# Side-chain changes in a minibinder against ribonuclease VapC

The target is ribonuclease VapC from Betaproteobacteria, represented here by a sequence that may be one domain of the protein: MSDPVFVDTSVLLFSEDGARPAEREQVLAWLRELWANRTGRMSVQVLNDFYLLATQRVNPRMPQGDARAEVRRYQHWRPWATDQATVESAWSLESRFSLPFADALVVASAKAQGCTRLLSLALPHEAVFDSVQVLNPIVTAP

The site combines helix, loop and strand, with nonpolar side chains lying among charged ones and exposed backbone. A 73-residue minibinder meets it through its second and third helices.

The starting design is: SISKLFSEAKEKFFKLFSSIGKSKYFERYFSLFIKNAESILKKNKDLSEDELEKKLYKLFQNFFTYFEKKFLN

All structures here are predicted, and all binding outcomes are computed from them rather than measured. Residues numbered 95 and above belong to the target, and lower numbers to the binder. Each candidate makes one change to the best design so far and is compared with it.

## 1. L32->G

Binder L32, in helix 2, rests against target F97, L99 and F129. Under L32->G, predicted affinity goes down. Glycine only grazes F97, although binder N36 gains contact with V128. Removing the side chain probably leaves this hydrophobic patch uncovered.

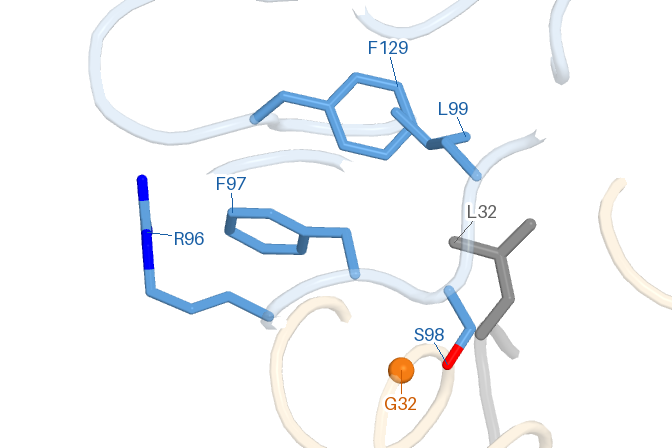
L32->G is shown near target F97, L99 and F129, with the old side chain gray, the new one orange and target residues blue. Only one of the repeated predictions is pictured each time, with dashes for its possible hydrogen bonds; the discussion ignores those that don't recur across predictions.

## 2. L32->E

The same leucine, lying on F97, L99 and F129, becomes an acid. By the model's reckoning, the L32->E variant is a far weaker binder than the best design so far. It has no reliable pose. Burying a carboxylate among nonpolar groups is likely to be costly.

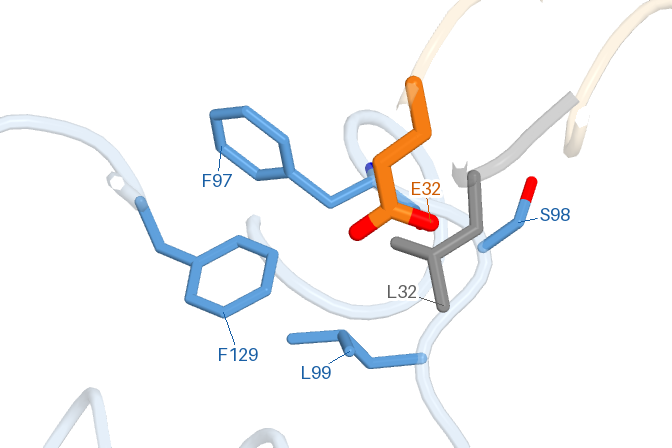
L32->E is shown with target F97, S98, L99 and F129.

## 3. S31->K

Binder S31, in helix 2, only brushes target S98. For this binder, S31->K is predicted to be about neutral. Lysine also just brushes S98, while L32 gains contact with that residue and K35 loses its hydrogen bond to the R96 backbone. Position 31 seems peripheral enough to accept a long, charged side chain. The change is not kept.

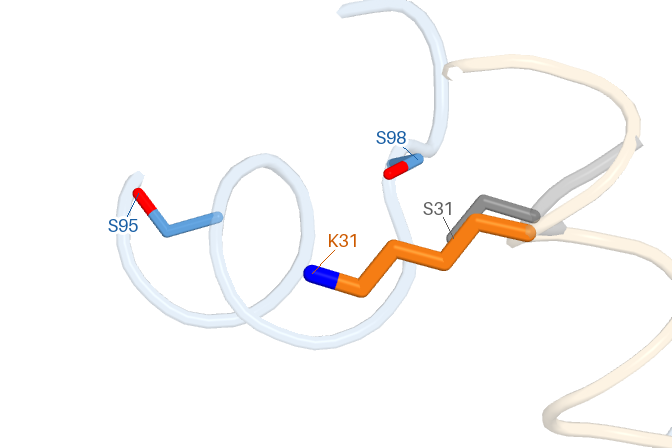
S31->K is shown with target S95 and S98.

## 4. F63->N

Binder F63, in helix 3, lies against target P124 and A127. Taken alone, the F63->N variant may well bind much less tightly than the best design so far, according to the prediction. The model cannot place it with confidence. A small polar amide is probably a poor substitute for a ring over proline and alanine.

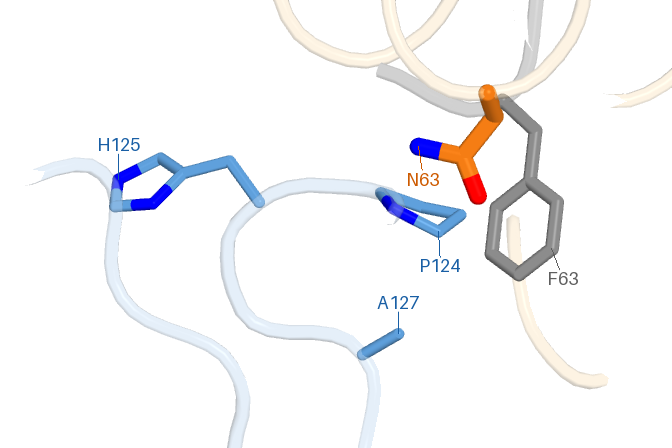
F63->N is shown with target P124, H125 and A127.

## 5. Y66->W

Binder Y66, in helix 3, hydrogen-bonds to target D103 and sits against L123 and P124. Y66->W makes predicted binding weaker. No dependable pose emerges. Tryptophan is bulkier and lacks the hydroxyl, so it may be unable to combine the same fit with a bond to D103.

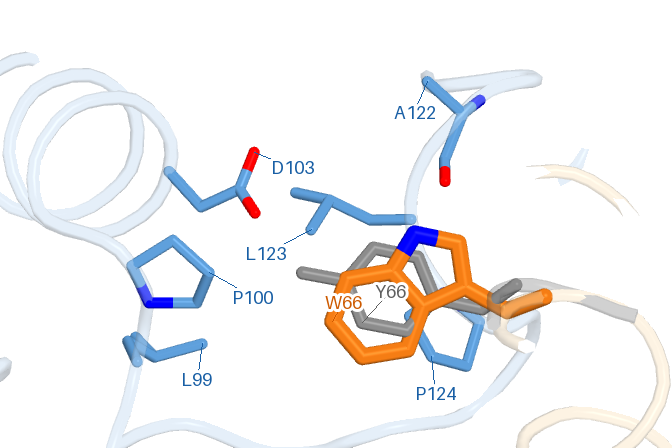
Y66->W is shown with target D103, L123 and P124.

## 6. K35->E

Binder K35, in helix 2, leans on target R96 and F97 and hydrogen-bonds to the R96 backbone. After K35->E, the modelled binder likely binds more loosely. Its placement is uncertain. Although an acid might seem suited to a nearby arginine, glutamate cannot donate a bond to a backbone carbonyl and offers less nonpolar surface to F97, which may explain the decline.

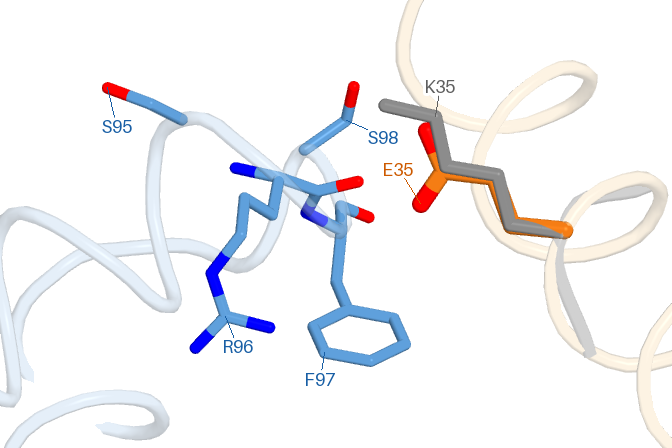
K35->E is shown near target R96 and F97, with the variant laid onto the earlier design's pose.

## 7. N36->S

Binder N36, in helix 2, contacts target A127 and hydrogen-bonds to the V128 backbone. Under N36->S, predicted affinity goes up. Serine itself touches A127, V128 and F129 only lightly, but other binder residues gain: R28 bonds to the S98 backbone, L32 reaches S98, and S39 meets V128. A smaller side chain may let helix 2 settle better against the target strand. This candidate becomes the best design so far.

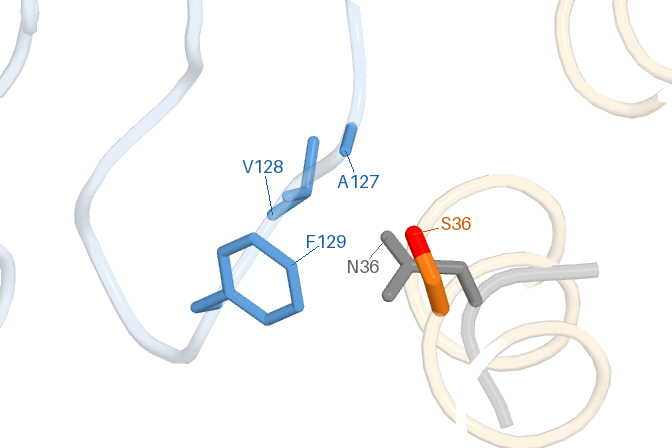
N36->S is shown with target A127, V128 and F129.

## 8. K70->R

Binder K70, in helix 3, rests on target P100 and forms a salt bridge with D103. By the model's reckoning, the K70->R variant is a weaker binder than the best design so far. Arginine keeps both interactions. Elsewhere, R28 gains packing on S98 and Y66 on A122, while K35 loses a hydrogen bond to S98 and K43 loses contact with V128. The local contacts do not explain the decline, but preserving charge appears insufficient.

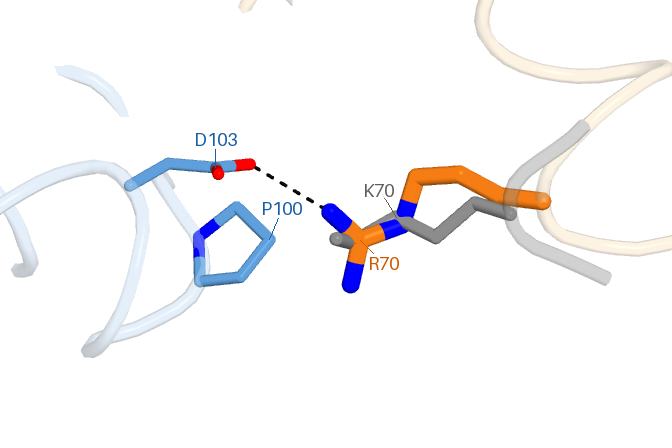
K70->R is shown with target P100 and D103.

## 9. L32->F

Binder L32 now touches target F97, S98, L99 and F129. For this binder, L32->F is predicted to hinder binding severely. Phenylalanine retains L99 and F129 but loses F97 and S98, and R28 gives up its bond to the S98 backbone. Together with the glycine and glutamate results, this suggests that the patch needs a hydrophobic group of leucine's size and shape.

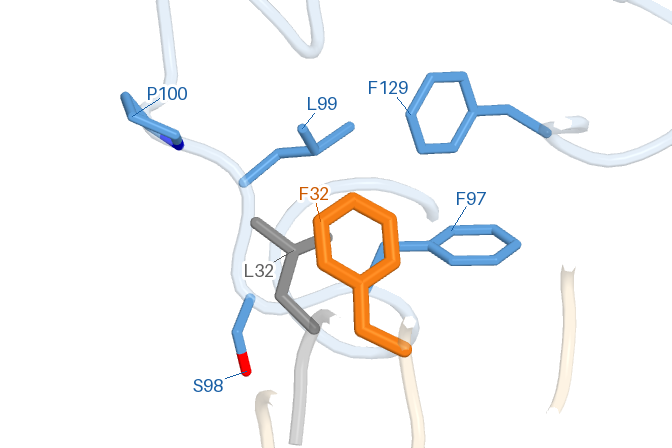
L32->F is shown with target F97, S98, L99 and F129.

## 10. S36->R

Binder S36 lightly touches target A127, V128 and F129. Taken alone, the S36->R variant may well bind far less tightly than the best design so far, the model suggests. It yields no trustworthy pose. With serine ahead of both asparagine and arginine, space against this strand is probably limited.

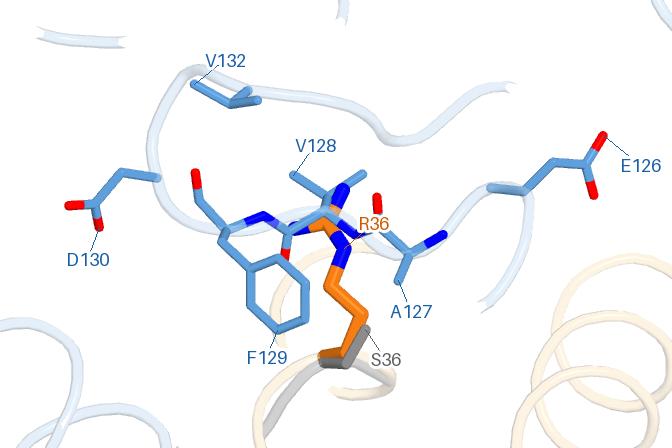
S36->R is shown near target A127, V128 and F129, with the variant laid onto the earlier design's pose.

## 11. F63->V

Binder F63 still covers target P124 and A127. F63->V makes computed binding weaker. Valine reaches only P124. S36 gains contact with A127, Y66 with L99, and K55 forms a salt bridge with E126, but R28 loses its bonds to the S98 and L99 backbone and Y29 leaves P100. Valine's nonpolar character may explain why it costs less than asparagine did, though it seems too short to replace the ring.

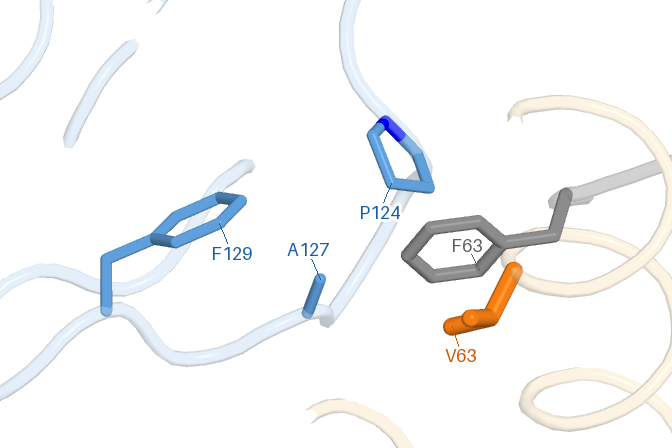
F63->V is shown with target P124, A127 and F129.

## 12. N62->G

Binder N62, in helix 3, lies against target P124 and H125 and hydrogen-bonds to the H125 backbone. After N62->G, the modelled binder likely binds much more loosely. Glycine scarcely reaches P124, and the bond is gone. K55 pairs with E126, but R28 loses its bonds to the S98 and L99 backbone and Y29 loses P100. The amide probably anchors helix 3 to this loop, and glycine may also destabilize the helix.

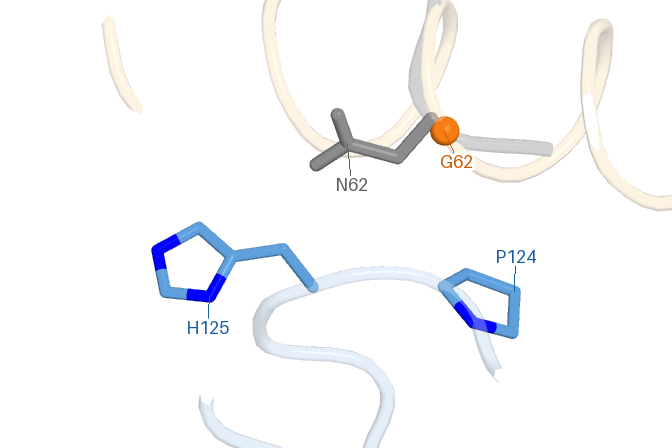
N62->G is shown with target P124 and H125.

## 13. N62->F

The same asparagine, touching P124 and bonded to the H125 backbone, becomes aromatic. Under N62->F, predicted affinity falls sharply. The model finds no convincing arrangement for the complex. Since neither a smaller nor a larger residue serves, the position probably depends on a compact side chain that can form the hydrogen bond.

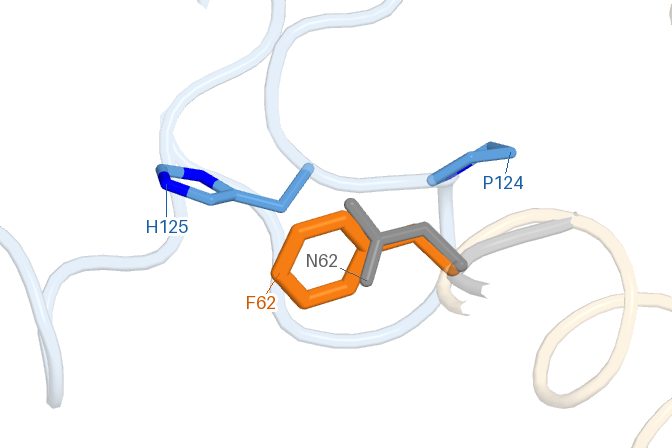
N62->F is shown with target P124 and H125.

## 14. L59->F

Binder L59, in helix 3, contacts target A127. By the model's reckoning, the L59->F variant is a much weaker binder than the best design so far. The ring touches E126 as well as A127, but N62 loses its packing on P124 and R28 its bond to the S98 backbone. The added bulk may push neighboring residues out of position.

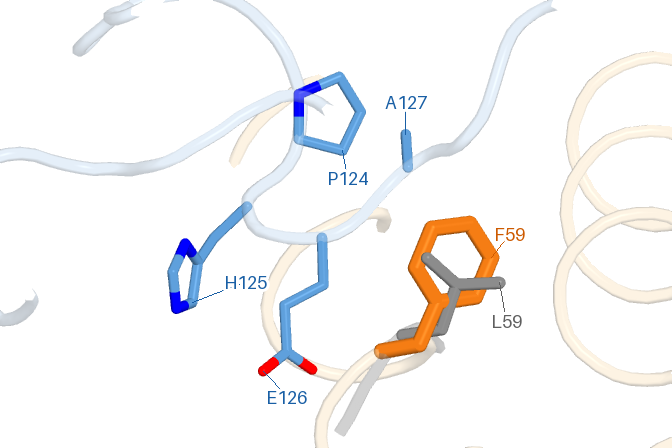
L59->F is shown with target P124, H125, E126 and A127.

## 15. S39->A

Binder S39, in helix 2, sits against target V128. For this binder, S39->A is expected to hinder binding greatly. Alanine keeps the V128 contact, but farther along the helix R28 loses its bond to the L99 backbone, Y29 leaves P100, and L32 leaves S98. The local contacts do not explain why removing a hydroxyl costs so much.

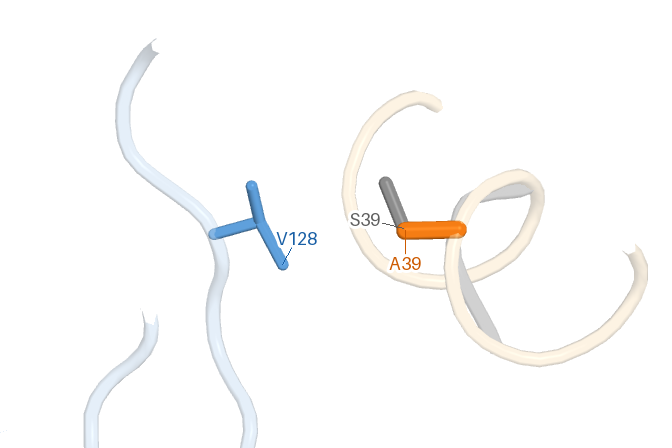
S39->A is shown beside target V128, with the old binder laid onto the new pose.

## 16. S39->F

The same serine beside V128 is replaced with a large ring. Taken alone, the S39->F variant may well bind less tightly than the best design so far, as modelled. Phenylalanine reaches F97, V128 and D130, K35 bonds to the S95 backbone, and Y66 meets A122. However, R28 loses its bond to the S98 backbone, K43 leaves V128, and K70 leaves P100. The extra surface may partly offset losing serine, as the decline is smaller than with alanine.

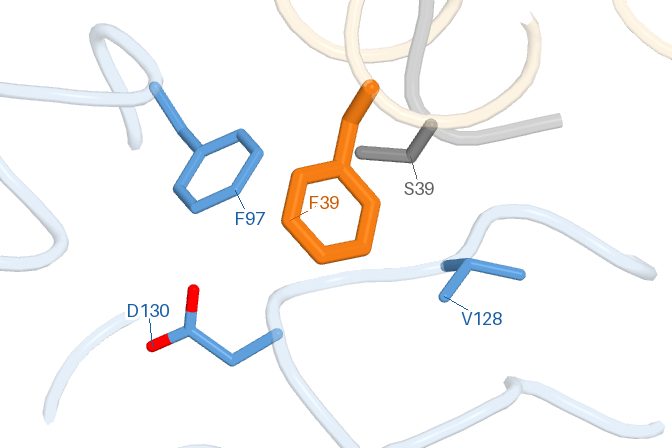
S39->F is shown with target F97, V128 and D130.

## 17. Y29->F

Binder Y29, in helix 2, rests on target P100. Y29->F makes predicted binding stronger. The pose shifts, leaving F29 only in light contact with F97 and S98. R28 trades its bonds to the S98 and L99 backbone for packing on R96 and F97, L32 leaves S98, and the backbone of binder Y25 bonds to S98. The benefit probably comes from this reseating rather than from the ring's own contacts. This candidate becomes the best design so far.

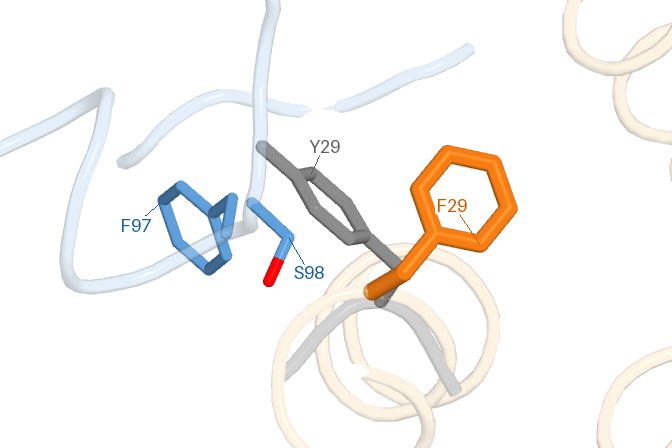
Y29->F is shown near target F97 and S98, with the old binder laid onto the new pose.

## 18. R28->K

Binder R28, in helix 2, now hydrogen-bonds to the target S95 backbone and lies along R96 and F97. After R28->K, the modelled binder likely binds about as before. Lysine reproduces these contacts, suggesting that either long, basic side chain can do the job. The change is not kept.

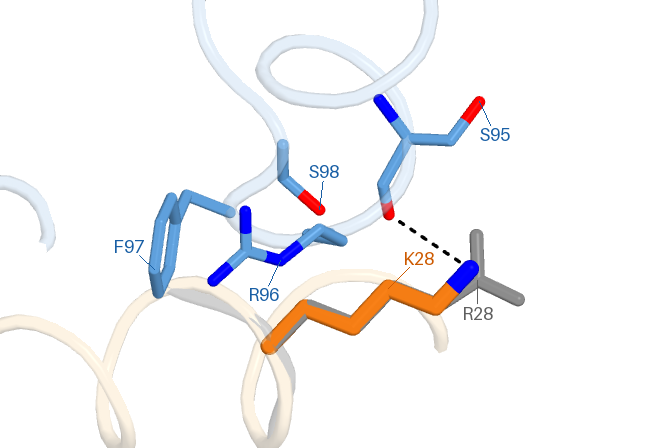
R28->K is shown with target S95, R96 and F97.

## What the predictions favor

The best design overall carries N36->S and Y29->F. It is predicted to bind far better than the starting design, and its interface is modelled with confidence.

Its sequence is: SISKLFSEAKEKFFKLFSSIGKSKYFERFFSLFIKSAESILKKNKDLSEDELEKKLYKLFQNFFTYFEKKFLN

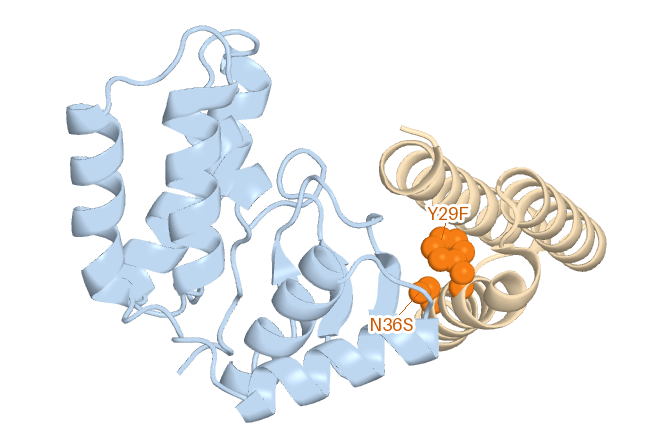
The whole final complex is shown with the target pale blue, the binder pale orange and the side chains that differ from the start as orange spheres.

On helix 2, the predictions favor leucine at 32 over target F97 and F129, and a small residue at 36, where serine in the final pose touches A127 and bonds to the V128 backbone. Lysine at 35 lies on F97, and either arginine or lysine at 28 reaches the S95 backbone. Phenylalanine is preferred to tyrosine at 29, and serine is preferred at 39 for unclear reasons. Position 31 tolerates lysine.

On helix 3, they favor asparagine at 62 for the H125 backbone, phenylalanine at 63 over P124 and A127, and leucine at 59 beside E126. Target D103 is best served by tyrosine at 66 and lysine at 70, the latter also resting on P100.

The predictions argue against acids at 32 and 35, smaller side chains at 32, 62 and 63, and added bulk at 32, 36, 59, 62, 66 and 70. They favor closely fitted nonpolar groups, with polar groups placed to meet the target's backbone and D103.